Fitting an antibody to the helical face of a nucleotidyltransferase

This site on a Flavobacteriales nucleotidyltransferase poses a problem of mixed chemistry. Its helices set lysines beside acidic residues, with aromatic and aliphatic side chains in between. An antibody has to cover the oily patches while accommodating charges of both signs, and a group that attracts one neighbour may repel the next.

The target sequence is: MELDIRYKQRFANYTKALEQLKKALYYFEENAKNEKNDFLEIIGISVIKSFEFSFELAWNLMKDYATYQGITNVAGSRDAIREAFAMGLINEKNQMIWREMIISRNQSSHTYNQSTATDILKKIKEDYLFAFQDFEEKMKPLSQ

The starting antibody variable domains are: VH: EVQLQQSGAELVKPGASVKLSCTASGFIFTKFTMHWVKQRPEQGLEWIGRIHLRSGEIKYDPKFQGKATITADTSSNSAYLQLSSLTSEDTAVYYCSRSTEFDIIDYWGQGTLVTVSA VL: DIQMTQSPSSLSASLGGKVTITCKASQDIVSRFAWYQHKPGKGPRLLIHYADVLRPGIPSRFSGSGSGRDYSFSISNLEPEDIATYYCLQTFYGVTFGGGTKLEIK

Computed backbone of the complex, before any changes:
Amino acid sequence: MELDIRYKQRFANYTKALEQLKKALYYFEENAKNEKNDFLEIIGISVIKSFEFSFELAWNLMKDYATYQGITNVAGSRDAIREAFAMGLINEKNQMIWREMIISRNQSSHTYNQSTATDILKKIKEDYLFAFQDFEEKMKPLSQ
Amino acid sequence: EVQLQQSGAELVKPGASVKLSCTASGFIFTKFTMHWVKQRPEQGLEWIGRIHLRSGEIKYDPKFQGKATITADTSSNSAYLQLSSLTSEDTAVYYCSRSTEFDIIDYWGQGTLVTVSA
Amino acid sequence: DIQMTQSPSSLSASLGGKVTITCKASQDIVSRFAWYQHKPGKGPRLLIHYADVLRPGIPSRFSGSGSGRDYSFSISNLEPEDIATYYCLQTFYGVTFGGGTKLEIK
Repeated sequence: MELDIRYKQRFANYTKALEQLKKALYYFEENAKNEKNDFLEIIGISVIKSFEFSFELAWNLMKDYATYQGITNVAGSRDAIREAFAMGLINEKNQMIWREMIISRNQSSHTYNQSTATDILKKIKEDYLFAFQDFEEKMKPLSQ
Repeated sequence: EVQLQQSGAELVKPGASVKLSCTASGFIFTKFTMHWVKQRPEQGLEWIGRIHLRSGEIKYDPKFQGKATITADTSSNSAYLQLSSLTSEDTAVYYCSRSTEFDIIDYWGQGTLVTVSA
Repeated sequence: DIQMTQSPSSLSASLGGKVTITCKASQDIVSRFAWYQHKPGKGPRLLIHYADVLRPGIPSRFSGSGSGRDYSFSISNLEPEDIATYYCLQTFYGVTFGGGTKLEIK
């Protein structure tokens, strides 16, 4: 096993985080259907925190893989996403979605309010989850 | 209501090809993944492959590489399975199914019986 | 390729009783795992996903547990309508079904 390769270890953590995000979002959607508002805000916070964790793991995975390929000039998430796209790890249609995640990540860490949370939750369900899943599929064969 | 309506039973000769259809209704087709599953008589379920309709990506189980071709037509909300070079081992019920954005395979078609007979 | 070893291949139990079925994956599948009920002439029916989450509308006498490589499924208070073949399924590396468990009620 090549467990000492940093990006492969990061990928294992990313898959776990993505599973947690999917489970949290599933419960959020189910509670919204049943009009059970008692827990909806708490589950919504859990979804947003799971998004934040998944996003941090994702761009650090992009950075670790870039480093493994000999690319050393990756300073933050914007750089990591640019390099991941150049390396073919991000589909062209998802490139703008990954850049939008930077904005949502910033919003979630600075101020929590119902309007911002609702907008981020919608984007997670409609766009971000699919982008995370597409990236996971790209990394699976590279992380075997 | 979510429905996956599969095409009717097929009786075909060895060496021929067949194309099965699965028409979706009650959901936004392009947001889901469509799967094909084979069940031979008195045997278990075998995954053939899938098409991610959002991305267009197709994956096959290695056992079905070269045997199966999965396509889709988003204008008719239909997924297709083509089986080539049919043999008696291809006699089975073929199911289509969808998976959600959460990777949950939650709805299945009724199945299509394919019989390969000389 | 992922191997899914489902045990037992068949079992027989009394009405009102409890049964347990297990699945073992050849690799960690990160709880990307589900249980299905299959009756002749119908498509499979999802019971449990994420290893332990019951699908809405499925009776609470169905349960699942497990993580990593080892998963189990139980039916308590068995009813006649539970006569079926049960399959486990992983969805992390493509899709792989277990071999199935035929349940009979004596």

Residues are numbered sequentially along each chain, with no antibody numbering scheme. Every structure and change in binding described here comes from computation on predicted interfaces, and none is measured. Each variant is compared with the parent, the best design so far.

At the start, the light chain lies against the target from Thr15 to Tyr27 and reaches across to Glu136 and Lys140. The heavy chain's third loop, CDR-H3, meets target Lys22, Leu25, Tyr26, Leu129, Phe130 and Gln133.

With light-chain P56H, predicted binding is essentially unchanged. The proline, in CDR-L2, only grazes target Tyr26 and Glu30, and histidine grazes just Glu30. A salt bridge from heavy-chain Lys59 to target Glu137 also disappears. This peripheral position seems to contribute little, and the parent stays.

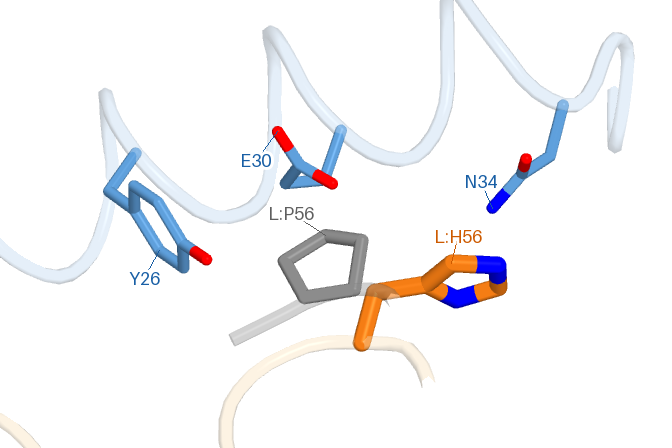
Light-chain P56H near target Tyr26 and Glu30, with the old side chain gray, the new one orange and target residues blue. Here and below, any dashes link polar atoms that lie close in one sampled model; the description keeps to bonds found in a majority of the models.

Light-chain Y93R makes predicted affinity fall sharply. The CDR-L3 tyrosine merely brushes target Gln144, yet with arginine the model cannot place the antibody reliably. So faint a contact does not explain the loss, though a new positive charge near target Lys140 may be unwelcome.

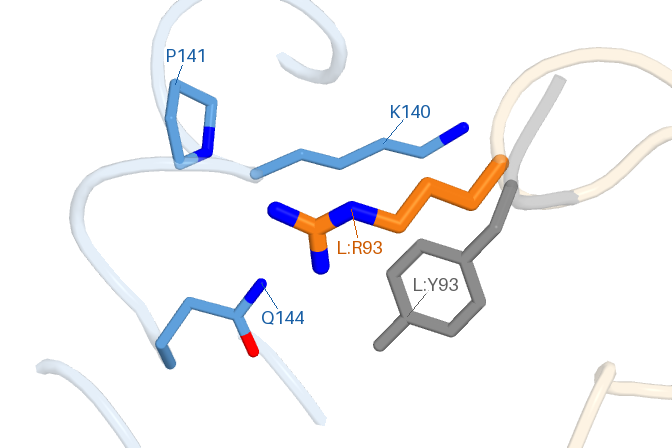
Light-chain Y93R with target Lys140, Pro141 and Gln144.

Heavy-chain E101S + D103G comes out far behind in the prediction. In the parent's CDR-H3, Glu101 rests against target Leu129 and Phe130 and makes a backbone hydrogen bond to Gln133. Heavy-chain Asp103 pairs with target Lys22 and also hydrogen-bonds to Gln133. The variant has no dependable pose, perhaps because two small residues remove packing and loosen the loop.

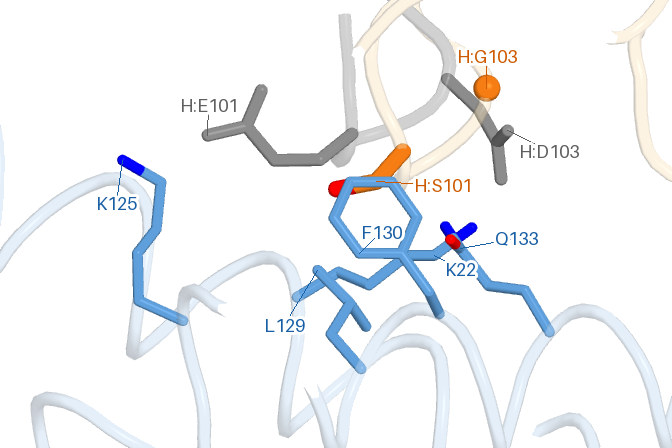
Heavy-chain E101S + D103G laid onto the parent's pose, with target Lys22, Leu129, Phe130 and Gln133.

Light-chain R32I + F92S is a much poorer predicted binder. Arg32, in CDR-L1, forms salt bridges with target Glu19 and Glu136 and hydrogen-bonds to the Thr15 backbone, despite lying near the like charge of Lys22. Light-chain Phe92 covers target Thr15 and Lys140 and makes a backbone hydrogen bond to the latter. Isoleucine cannot supply the charge, nor serine the broad ring, and the binding geometry becomes uncertain. Either swap could be responsible.

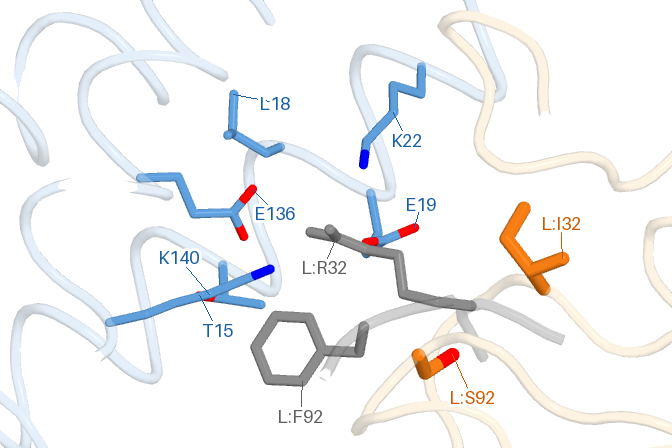
Light-chain R32I + F92S with target Thr15, Glu19, Glu136 and Lys140.

For heavy-chain H52Q + I104P, predicted affinity rises. Position 52, in CDR-H2, has no lasting target contact before or after, and proline gives up the isoleucine's packing on target Tyr26. Heavy-chain Asp103 loses its bonds to target Lys22 and Gln133, and light-chain His49 its hydrogen bond to target Tyr26, while light-chain Tyr50 gains one to the target's Lys22 backbone. These mostly lost contacts do not explain the gain, although proline might steady CDR-H3. Both swaps enter the parent.

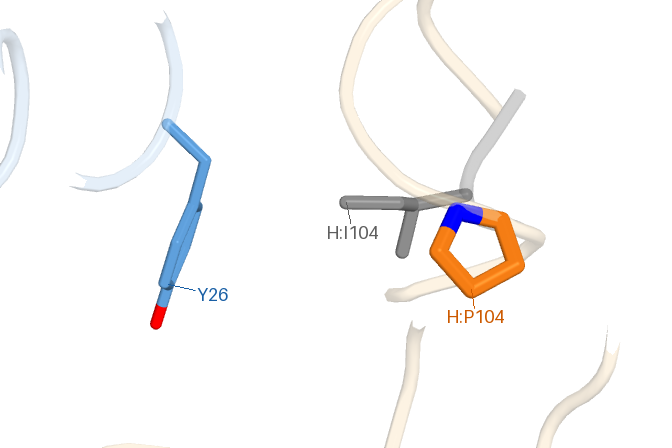
Heavy-chain I104P beside target Tyr26.

Light-chain S31G + F92Y leaves predicted binding greatly reduced, with no trustworthy pose. Ser31 hardly reaches target Glu19, whereas the Phe92 ring now lies against target Phe11, Thr15 and Lys140. A tyrosine hydroxyl may fit badly there, or glycine may make CDR-L1 too flexible.

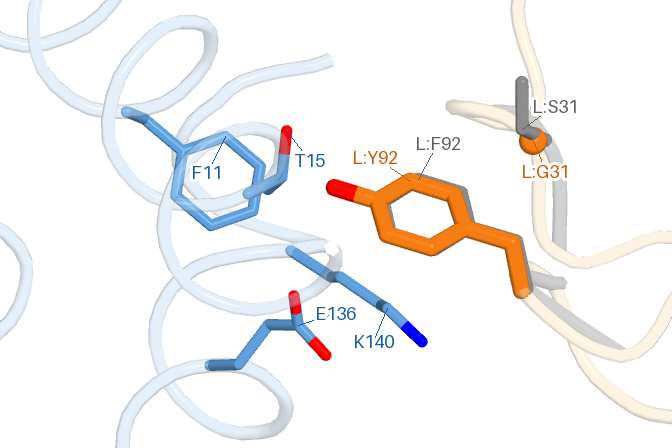
Light-chain S31G + F92Y laid onto the parent's pose, with target Phe11, Thr15, Glu136 and Lys140.

Heavy-chain E101Q is superior by the score. Glutamine keeps the packing on target Leu129 and the backbone hydrogen bond to Gln133, though its packing on Phe130 and Gln133 fades. The glutamate had no salt bridge, so a neutral side chain of similar shape plausibly costs less to strip of water beside this hydrophobic patch. The variant becomes the parent.

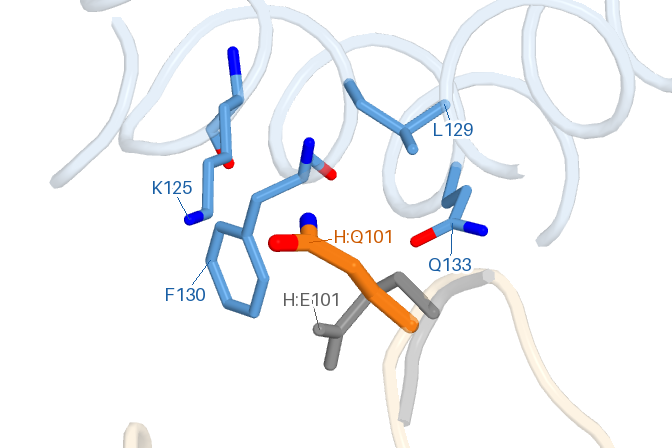
Heavy-chain E101Q with target Leu129, Phe130 and Gln133.

With light-chain D52W + V53I, predicted affinity falls steeply. In CDR-L2, Asp52 forms a salt bridge with target Lys23, whereas tryptophan only skims Lys23 and Tyr27. Isoleucine sits against target Tyr27 as valine did. The lost ion pair is the likelier cause, although the swaps are not tested separately.

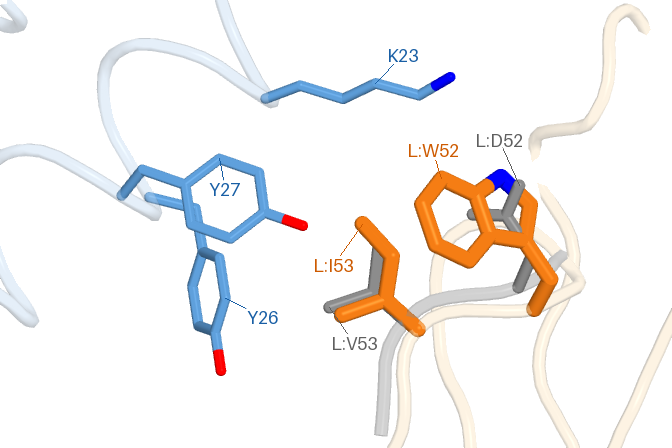
Light-chain D52W + V53I with target Lys23, Tyr26 and Tyr27.

Light-chain R32D + Y50L is inferior by the score. Aspartate wins a salt bridge to target Lys22, but forfeits the arginine's bonds and faces the like charge of Glu19. Tyr50 spans target Glu19, Lys22, Lys23 and Tyr26, while leucine reaches only the lysines and loses the hydrogen bond. Extra packing by heavy-chain Phe102 and light-chain Val53 apparently cannot compensate.

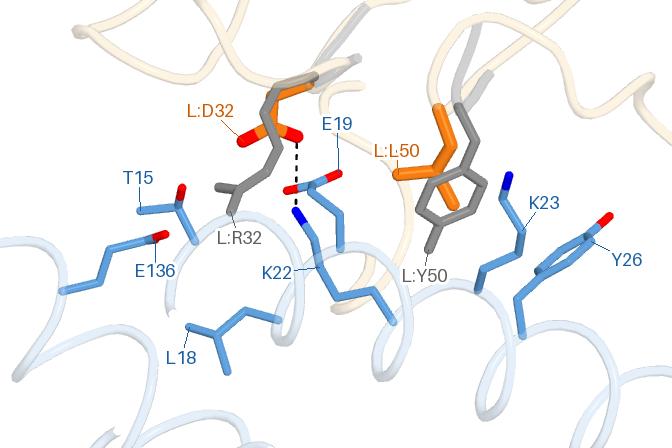
Light-chain R32D + Y50L with target Glu19, Lys22, Lys23, Tyr26 and Glu136.

Heavy-chain S55N + F102L comes out ahead in the prediction. In CDR-H2, asparagine drops the serine's marginal contact with target Lys93. In CDR-H3, leucine keeps the phenylalanine's packing on target Lys22 and Leu25 but lets go of Tyr26 and Leu129. Meanwhile light-chain Val53 gains packing on target Lys23, and light-chain Phe92 on target Phe11. The smaller residue may let the light chain settle closer, but the credit belongs to the pair, and both are carried forward.

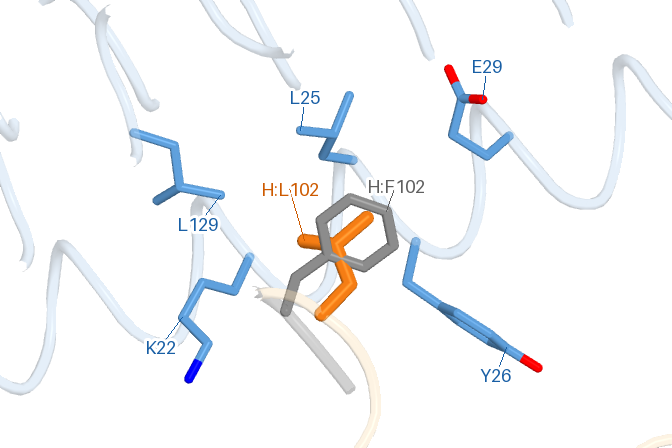
Heavy-chain F102L with target Lys22, Leu25, Tyr26 and Leu129.

Under light-chain V30A + R32L, predicted binding is heavily reduced. Val30 fits against target Thr15 and Lys16, where alanine is too short for more than glancing contact. Leucine loses the arginine's polar network and scarcely reaches target Lys22. Light-chain Tyr50 and Val53 also shed packing, suggesting that the loosening spreads beyond CDR-L1.

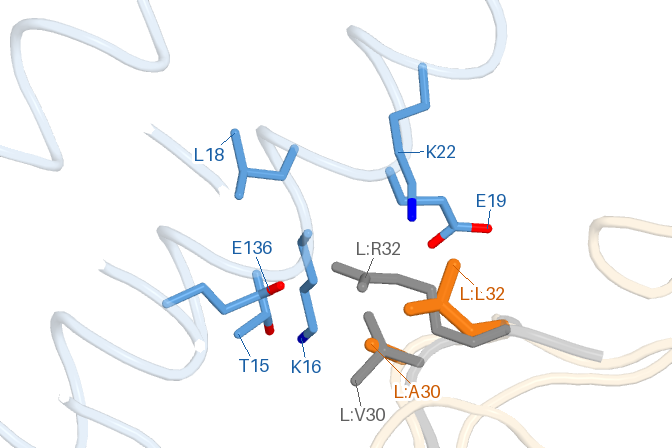
Light-chain V30A + R32L with target Thr15, Lys16, Glu19, Lys22 and Glu136.

Light-chain R32M + Y93F is a poorer predicted binder. Methionine is long and flexible like arginine, but uncharged, and it only brushes target Glu19 and Lys22. Tyr93 by now lies against target Lys140 and Gln144, and phenylalanine keeps only Lys140. Light-chain Tyr50 and Phe92 lose some packing too. Length alone seems a weak substitute for charge at position 32.

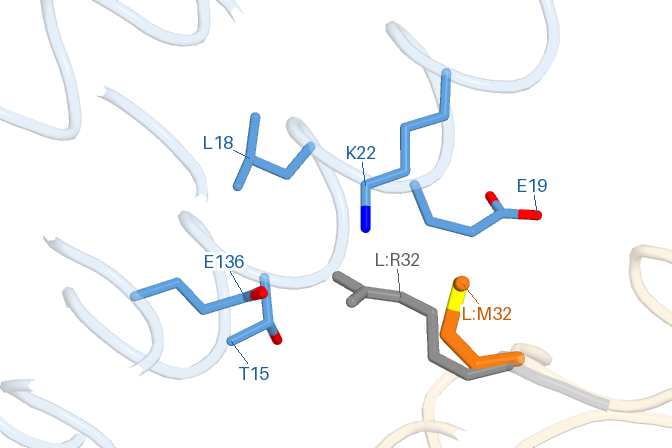
Light-chain R32M with target Thr15, Glu19, Lys22 and Glu136.

Predicted affinity falls with light-chain V30Y + R32V. Tyrosine extends the packing at position 30 to target Ala12, and heavy-chain Leu102 picks up target Leu129. Valine at 32 still touches target Glu19 but makes no salt bridge or hydrogen bond, and light-chain Tyr50 slips off that glutamate. The added surface does not appear to repay the lost polar bonds.

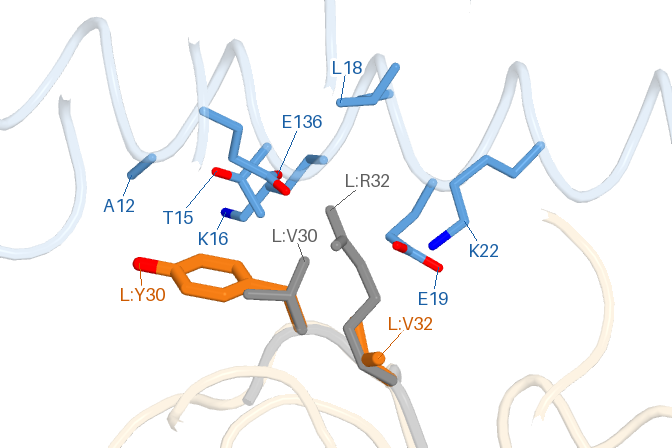
Light-chain V30Y + R32V with target Ala12, Thr15, Lys16, Glu19 and Glu136.

Light-chain Y50W + D52R comes out behind in the prediction. Tryptophan still covers target Lys22, Lys23 and Tyr26, trading the hydrogen bond to the Lys22 backbone for one to Glu19. Arginine abandons the salt bridge with target Lys23 and finds no stable partner, as might be expected beside a lysine. Light-chain Val53 also loses its packing, and light-chain Arg32 ends up near the like charge of target Lys140.

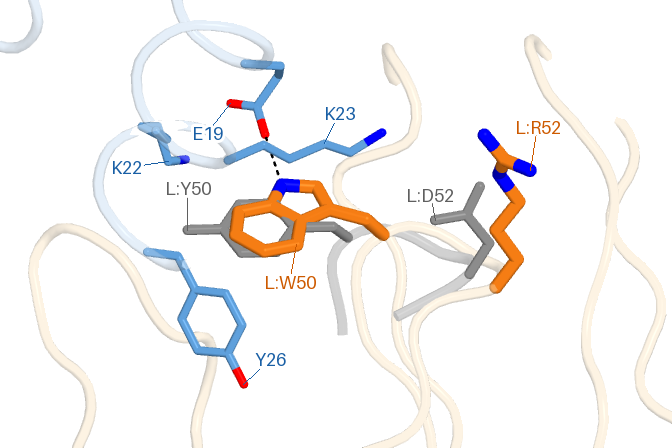
Light-chain Y50W + D52R with target Glu19, Lys22, Lys23 and Tyr26.

With light-chain V30H, predicted binding is reduced. Histidine reaches target Ala12 and hydrogen-bonds to Thr15, but gives up the valine's packing on Lys16, while light-chain Tyr93 comes away from target Lys140. A new hydrogen bond may be worth less here than a snug nonpolar fit.

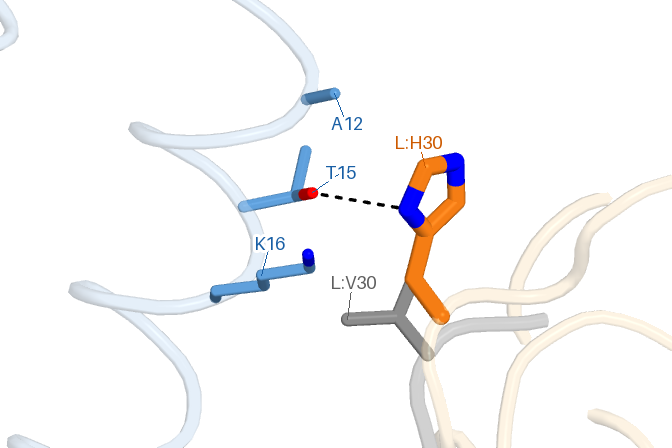
Light-chain V30H with target Ala12, Thr15 and Lys16.

The best design overall carries heavy-chain H52Q + S55N + E101Q + F102L + I104P with the original light chain. It is a far better predicted binder than the start, and its interface is modelled with confidence.

Its sequences are: VH: EVQLQQSGAELVKPGASVKLSCTASGFIFTKFTMHWVKQRPEQGLEWIGRIQLRNGEIKYDPKFQGKATITADTSSNSAYLQLSSLTSEDTAVYYCSRSTQLDPIDYWGQGTLVTVSA VL: DIQMTQSPSSLSASLGGKVTITCKASQDIVSRFAWYQHKPGKGPRLLIHYADVLRPGIPSRFSGSGSGRDYSFSISNLEPEDIATYYCLQTFYGVTFGGGTKLEIK

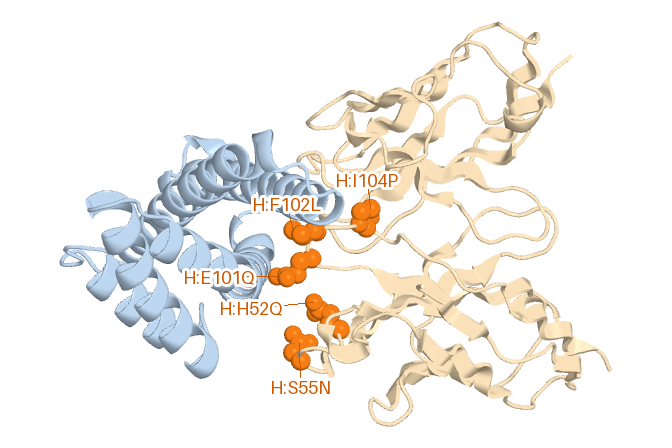
The final complex, with the target pale blue, the antibody pale orange and side chains that differ from the start as orange spheres.

On the light chain, the predictions favor keeping two charges: Arg32 between target Glu19 and Glu136, and Asp52 opposite target Lys23. Every variant replacing either fares worse, though each also carries a second swap. Around them, the preferred light-chain residues are a compact nonpolar Val30 on target Thr15 and Lys16, an aromatic Tyr50 spanning target Glu19 to Tyr26, and Val53 against target Lys23 and Tyr27. The rings of light-chain Phe92 and Tyr93 cover target Lys140 and its neighbours.

On the heavy chain, they favor a neutral Gln101 over target Leu129 and Phe130, with its backbone bonded to Gln133. Heavy-chain Leu102 on target Lys22 and Leu25 and heavy-chain Pro104 are favored together with their accompanying swaps. Heavy-chain Arg54 completes the modelled interface, resting on target Phe130 and pairing with Asp134.

The predictions argue against shrinking heavy-chain positions 101 and 103 together, putting arginine at light-chain 93 or histidine at light-chain 30, and giving up the light chain's salt bridges for bulk or a reversed charge.